The starting design was a helical minibinder of 93 residues, and the modelling could not settle where it sat on its target, the small ribosomal subunit protein bS20 from Campylobacterota. All structures and effects on binding described here came from computation, not experiment.

Target sequence: MANHKSAEKRARQTVKKTERNRFYRTRLKNISRAVRQAVEANDKEAASAAFKVANQDIHSFVSRGFLKKQTASRRVSRLAKLVNSMDKAE

Starting binder sequence: SPEDEEENREAERELRAMIRAARRGPLSAGELERFALSLLAIVVFGPITDEVKRLARELADLVERRARRHPDRRLAEAVLEAIRVVRRRIARQ

In silico complex, binder last:
Amino acid sequence: MANHKSAEKRARQTVKKTERNRFYRTRLKNISRAVRQAVEANDKEAASAAFKVANQDIHSFVSRGFLKKQTASRRVSRLAKLVNSMDKAE
Amino acid sequence: SPEDEEENREAERELRAMIRAARRGPLSAGELERFALSLLAIVVFGPITDEVKRLARELADLVERRARRHPDRRLAEAVLEAIRVVRRRIARQ
Repeated sequence: MANHKSAEKRARQTVKKTERNRFYRTRLKNISRAVRQAVEANDKEAASAAFKVANQDIHSFVSRGFLKKQTASRRVSRLAKLVNSMDKAE
Repeated sequence: SPEDEEENREAERELRAMIRAARRGPLSAGELERFALSLLAIVVFGPITDEVKRLARELADLVERRARRHPDRRLAEAVLEAIRVVRRRIARQ
């Protein structure tokens, strides 16, 4: 006769303990703003330059524990794809 | 347009604040990065006014001087590349 209700309640408990989530989201938002805005302006040169600066900091956030490695990789990959998509013009 | 005017007024306020900070002393790695990214964001949106151009040139000069002496050479090189793009954008407008 198993602990079915205890296991279900433990699964509902949310681990929302990192006030750091709010801190690094603000930092990430500021870092990606320039890349996104340059892409919206169709300015590949500016977007590439902004991406190079932003990329330096995203990886440092991982090593300092502000951002999970998996999330950082997705963010960097997404920004890189956004910049590269600007090459699709005929 | 009214949106362009408001964005240029906001850009002036941001640029003046960053210029004051850069004149007060050395820039941290985070400040170098932030100022370079803000410059890029400002110069790629729509037409910018002559006053925004003037302020952006002034900040770009300050950021460039600080990056050339900054100990974090990888960041400094990325910042210097961003400043070259900023200057080209200003010159085209």

## Variant 1: R34D

The edit R34D, in the binder's second helix, gave higher predicted affinity than the starting design. The binder now took up a defined position, with its Asp34 lying against target Arg27 and forming a salt bridge to it. The original arginine would have brought positive charge to the same spot, so the edit probably replaced repulsion with attraction. This variant became the current lead.

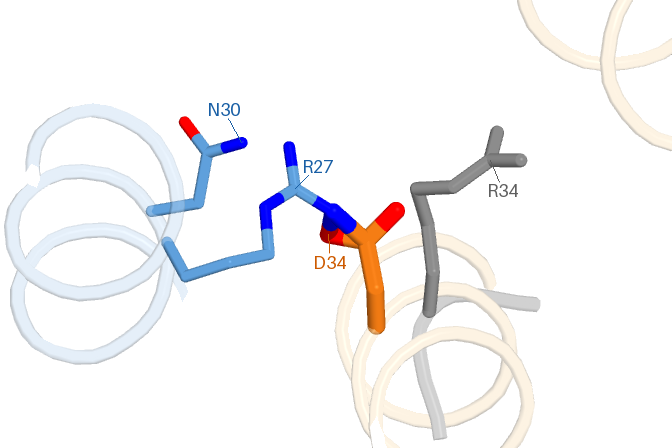
R34D beside target Arg27 and Asn30, with the old side chain in gray, the new one in orange and target residues in blue. In every panel, a dashed line is a polar contact in that particular model; the description keeps to bonds found in a majority of the models.

## Variant 2: E81F

With E81F, in the fourth helix, predicted binding was greatly reduced. In the current lead, binder Glu81 rested against target Lys52 and paired with its charge; with phenylalanine there, the binder could not be placed reliably. An aromatic ring cannot form that salt bridge, and its bulk may have added to the cost.

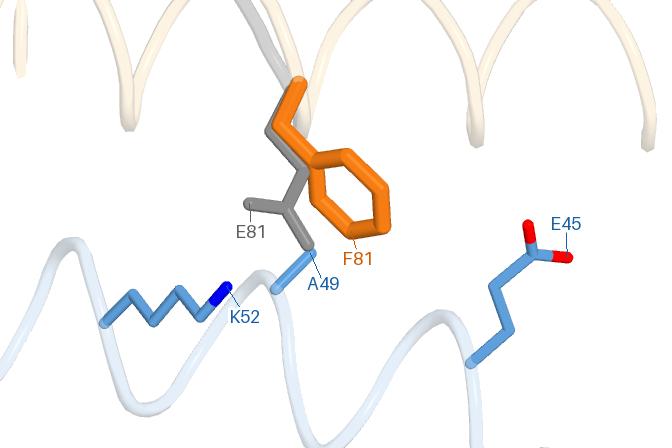
E81F laid onto the current lead's pose, near target Glu45, Ala49 and Lys52.

## Variant 3: L37K

L37K made a much poorer predicted binder. Leu37, on the binder's second helix, had nestled among target Ile31, Ala34, Ala50 and Val53, and the lysine variant had no well-defined binding mode. These nonpolar residues offer a charged amine nothing in exchange for the water it must shed, which likely explains the loss.

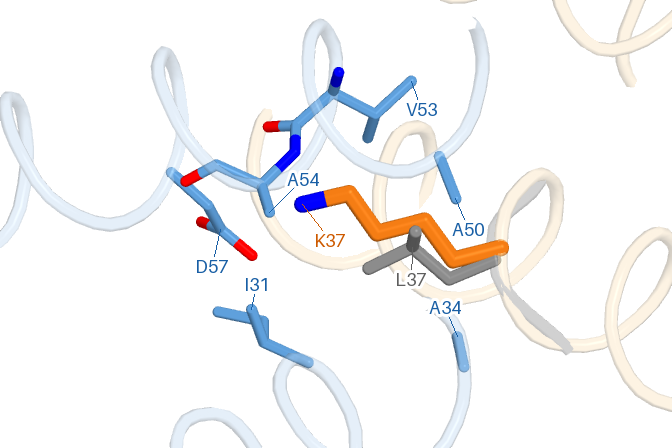
L37K superimposed on the current lead's pose, among target Ile31, Ala34, Ala50 and Val53.

## Variant 4: D34F

Predicted affinity was lower with D34F. The salt bridge from binder Asp34 to target Arg27 was removed, and the binder's placement became uncertain again. Although a ring can stack against arginine, aspartate outperformed both phenylalanine and arginine here, suggesting that negative charge was what this position needed.

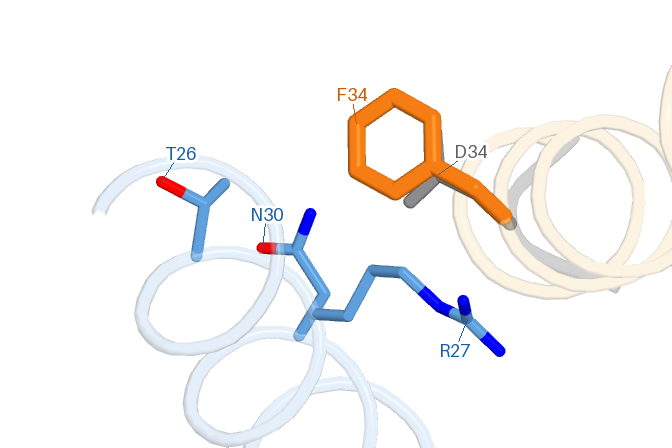
D34F with target Thr26, Arg27 and Asn30.

## Variant 5: E33K

The charge reversal E33K, in the second helix, reduced predicted binding. Binder Glu33 had touched target Val53 and Asp57, despite sharing the latter's negative charge. Lysine might have been expected to relieve that repulsion, yet it left the binder without a dependable pose. Target Arg27 was also nearby, so the edit may have exchanged one unfavorable neighbor for another.

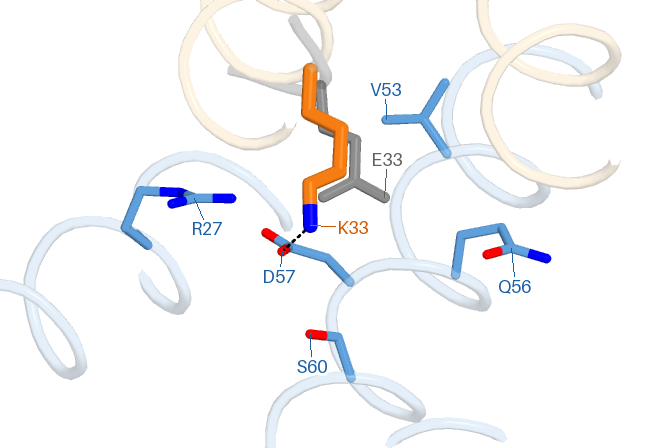
E33K amid target Arg27, Val53, Gln56 and Asp57.

## Variant 6: V85Y

V85Y, in the fourth helix, lowered predicted affinity sharply. The compact binder Val85 had fitted against target Glu45 and Ala46, whereas the tyrosine variant found no clear position on the target. The much larger ring probably lacked room where the two helices approached each other.

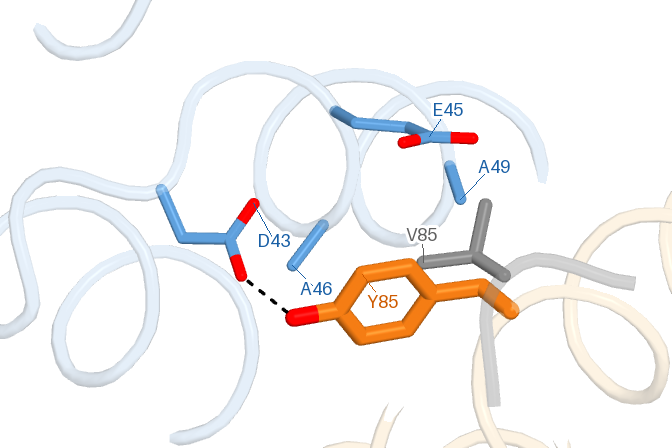
V85Y near target Asp43, Glu45, Ala46 and Ala49.

## Variant 7: E81H

The E81H variant was a poorer predicted binder than the current lead. Binder His81 leaned on target Ala49, and the contact and salt bridge that glutamate had made with target Lys52 were gone. Histidine is mostly uncharged at neutral pH, so this result, like that of E81F, pointed to the value of an acid opposite the lysine.

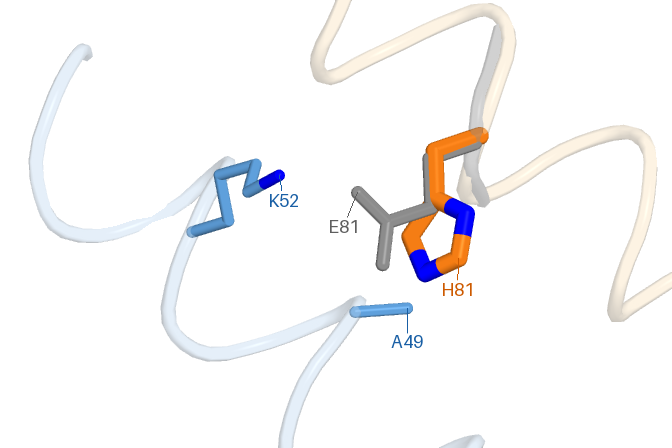
E81H with target Ala49 and Lys52.

## Variant 8: R74H

Predicted binding was essentially unchanged by R74H. At this site in the binder's fourth helix, arginine and histidine alike only grazed target Gln56, so there was apparently little to gain or lose. The current lead kept Arg74.

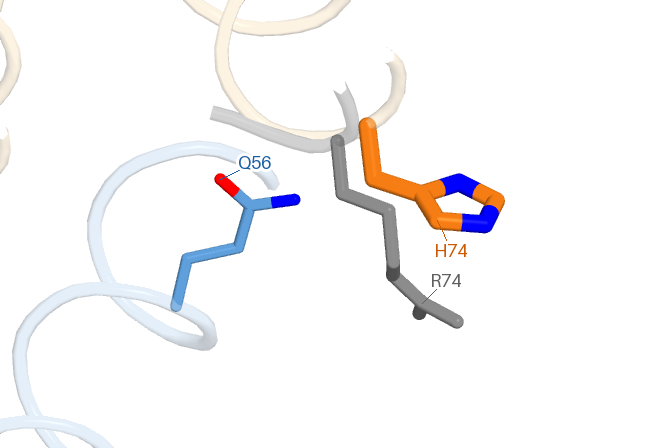
R74H beside target Gln56.

## Variant 9: V44K

V44K caused a large reduction in predicted binding. Val44, at the end of the binder's second helix, had sat against target Gln37, Ala38 and Ala46. With lysine, no convincing arrangement of the complex emerged. As with L37K, a long, charged side chain was probably ill suited to a close and largely nonpolar contact.

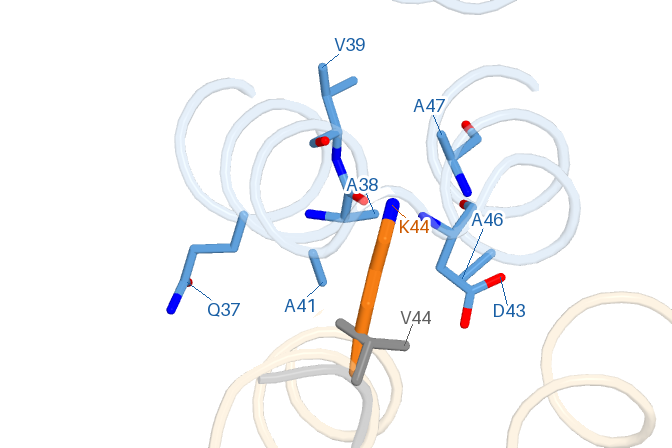
V44K overlaid on the current lead's pose, with target residues including Gln37, Ala38, Asp43 and Ala46.

## Variant 10: E7R

With E7R, in the first helix, predicted affinity was much higher. Neither glutamate nor arginine at binder position 7 kept up any contact with the target, so the contacts did not explain the gain. An effect on the binder's own fold or overall charge was possible but unproven. The current lead now carried E7R/R34D.

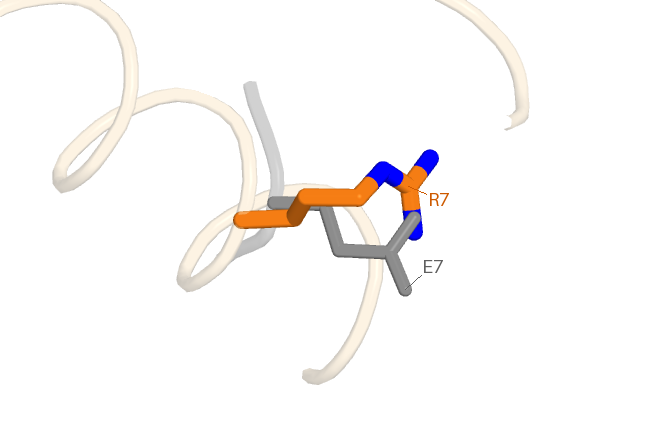
E7R, with no target residue close enough to be drawn.

## Variant 11: V85S

V85S produced a far poorer predicted binder. Where binder Val85 had met target Glu45 and Ala46, serine made no lasting contact, and the binder adopted a different pose. Small, polar serine and bulky tyrosine had both fared badly, which suggested a need for a nonpolar side chain of modest size.

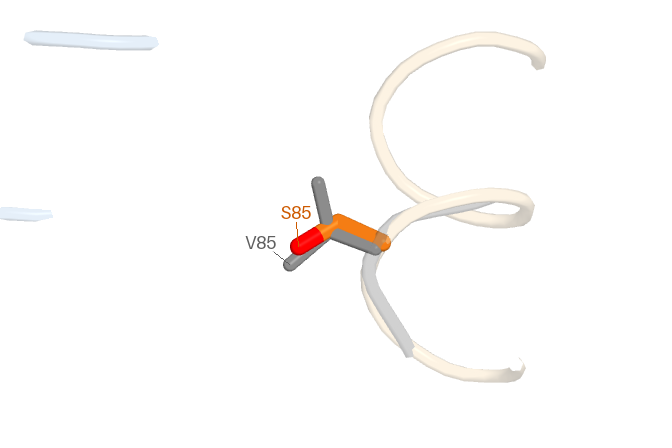
V85S with the earlier binder laid onto the new pose, where no target residue is near enough to be drawn.

## Variant 12: L37F

Predicted affinity was far lower with L37F. Binder Leu37 had fitted the patch formed by target Ile31, Ala34, Ala50 and Val53, but phenylalanine left the binder's position unresolved. Hydrophobic character alone thus appeared insufficient: a broad, rigid ring probably could not follow a surface that suited branched leucine.

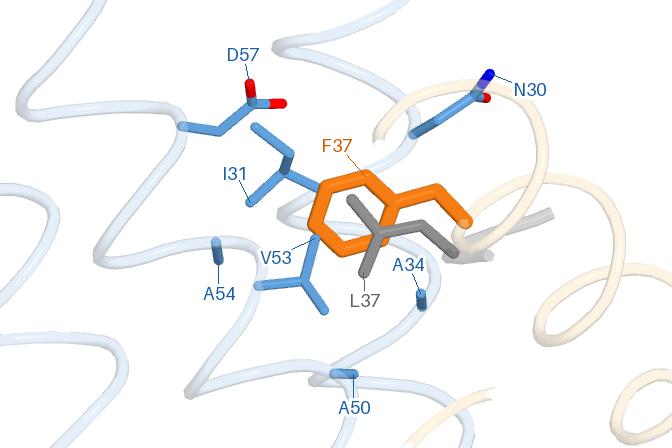
L37F with target residues including Ile31, Ala34, Ala50 and Val53.

## Variant 13: A41L

A41L, in the second helix, reduced predicted binding. Binder Ala41 had lain against target Arg33 and Ala34, while leucine met target Ala34 and Gln37. Binder Val44 and Phe45 gained contact with the target's own Ala41. However, the salt bridge from binder Glu14 to target Arg33 disappeared, as did hydrogen bonds from binder Asp34 and Ser38 to target Asn30. The larger side chain seemed to shift the helix, adding packing at one end at the expense of polar contacts elsewhere.

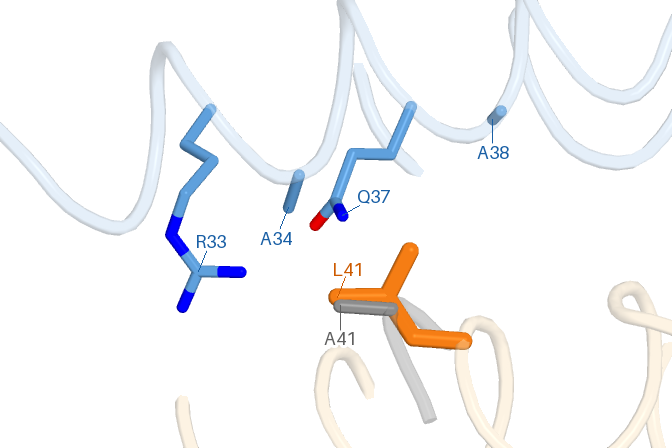
A41L facing target Arg33, Ala34, Gln37 and Ala38.

## Variant 14: L40I

L40I, also in the second helix, improved predicted binding. Binder Leu40 had contacted target Ala46, Ala49 and Ala50, and isoleucine kept only Ala49 and Ala50. Meanwhile, binder Ala41 gained a backbone hydrogen bond with target Gln37, and binder Val85 reached target Ala49. Isoleucine branches closer to the backbone than leucine does, which may have let its neighbors settle more snugly. The current lead became E7R/R34D/L40I.

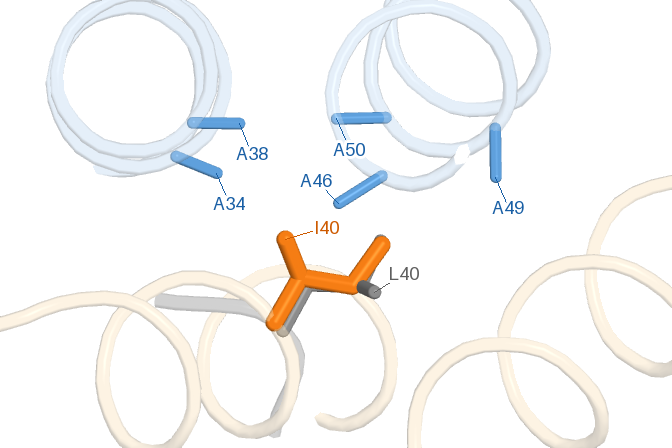
L40I among target Ala34, Ala38, Ala46, Ala49 and Ala50.

## Variant 15: A78Y

The fourth-helix edit A78Y gave a much poorer predicted binder. Binder Ala78 had been tucked against target Lys52 and Val53; tyrosine kept Lys52 but traded Val53 for target Gln56. Although binder Arg88 came to rest on target Glu45, binder Ser38 lost its hydrogen bonds to target Asn30 and Arg33, and binder Asp34 lost its backbone hydrogen bond with that same asparagine. The ring plausibly acted as a wedge, disturbing contacts on the neighboring helix.

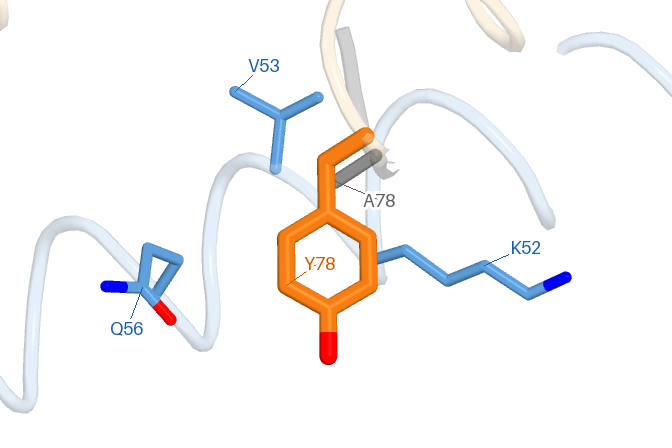
A78Y with target Lys52, Val53 and Gln56.

## Variant 16: R66G

R66G left predicted affinity about the same. Position 66, in the binder's third helix, had no persistent contact with the target before or after the edit. Elsewhere, binder Arg89 gained a salt bridge with target Glu45, while binder Val85 lost touch with target Ala49. The edit was not carried forward.

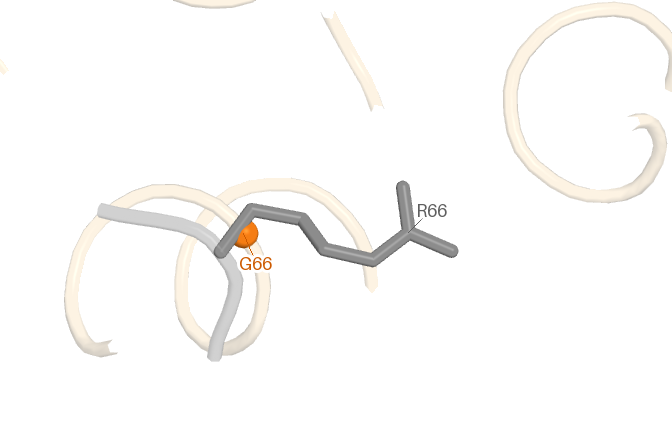
R66G, with no target residue near enough to appear.

## Variant 17: E81D

With E81D, predicted binding was effectively unchanged. The shorter binder Asp81 no longer lay against target Lys52 but preserved the salt bridge, and binder Glu77 now also touched that lysine and paired with its charge. Set beside the phenylalanine and histidine variants, this suggested that charge mattered more than length at position 81. The current lead retained glutamate.

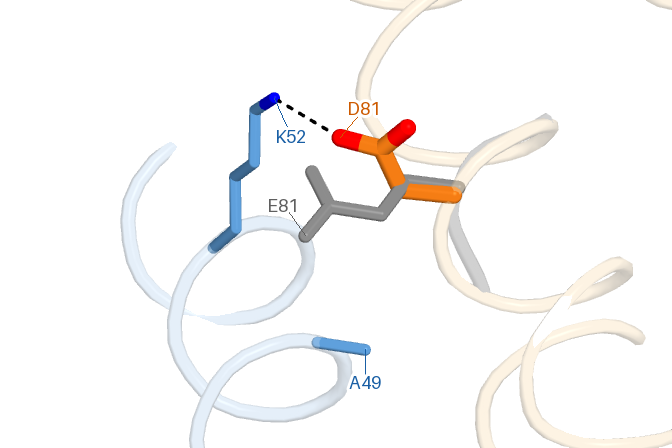
E81D near target Ala49 and Lys52.

## Variant 18: A82Y

A82Y, in the fourth helix, greatly reduced predicted binding. Binder Ala82 had only brushed target Ala49 and Val53, yet the tyrosine variant could not be positioned with any certainty. Light contact need not mean spare room, and alanine probably suited this site by being small enough to let the helices approach.

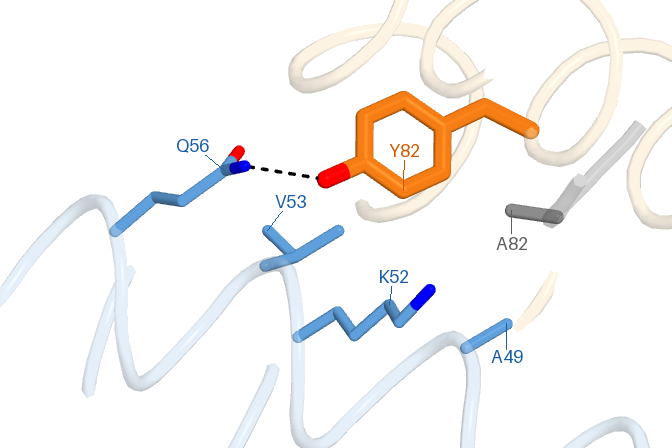
A82Y opposite target Ala49, Lys52, Val53 and Gln56.

## The final design and what the target favors

The best design was variant 14, which carried E7R/R34D/L40I. It was a far better predicted binder than the starting design, and its modelled interface was well defined.

Final binder sequence: SPEDEERNREAERELRAMIRAARRGPLSAGELEDFALSLIAIVVFGPITDEVKRLARELADLVERRARRHPDRRLAEAVLEAIRVVRRRIARQ

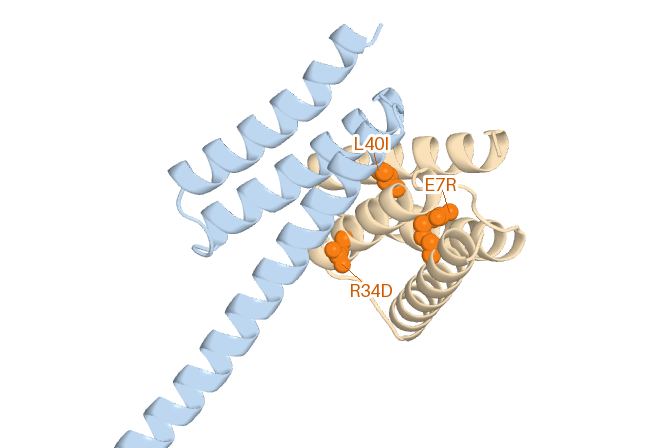
The whole final complex, with the target in pale blue, the binder in pale orange and the side chains that differ from the start as orange spheres.

The binder's second and fourth helices carried most of the interface, covering an alanine-rich helical face of the target. At its center, the predictions favored branched, nonpolar binder side chains: Leu37 against target Ile31, Ala34, Ala50 and Val53; Ile40 against target Ala49 and Ala50; Val44 against target Gln37 and Ala38; and Val85 against target Glu45, Ala46 and Ala49. At binder positions 41, 78 and 82, alanine was preferred to the larger residues tried.

Around this center, the predictions favored acids facing the target's basic residues: binder Glu33 and Asp34, both paired with target Arg27 in the final complex, and glutamate or aspartate at binder position 81 for target Lys52. Binder Ser38 hydrogen-bonded to target Asn30 and Arg33, and salt bridges joined binder Glu14 to target Arg33, binder Arg88 to target Glu45, and binder Arg89 and Arg92 to target Asp43, though no edit tested those binder positions. Away from the interface, binder Arg7 was strongly favored over glutamate for reasons that remained unclear.

The predictions disfavored lysine in the nonpolar contacts, serine in place of binder Val85, loss of the acids at binder positions 33, 34 and 81, and aromatic bulk where the helices ran close together. What they favored overall was a compact, closely fitting hydrophobic face bordered by complementary charges.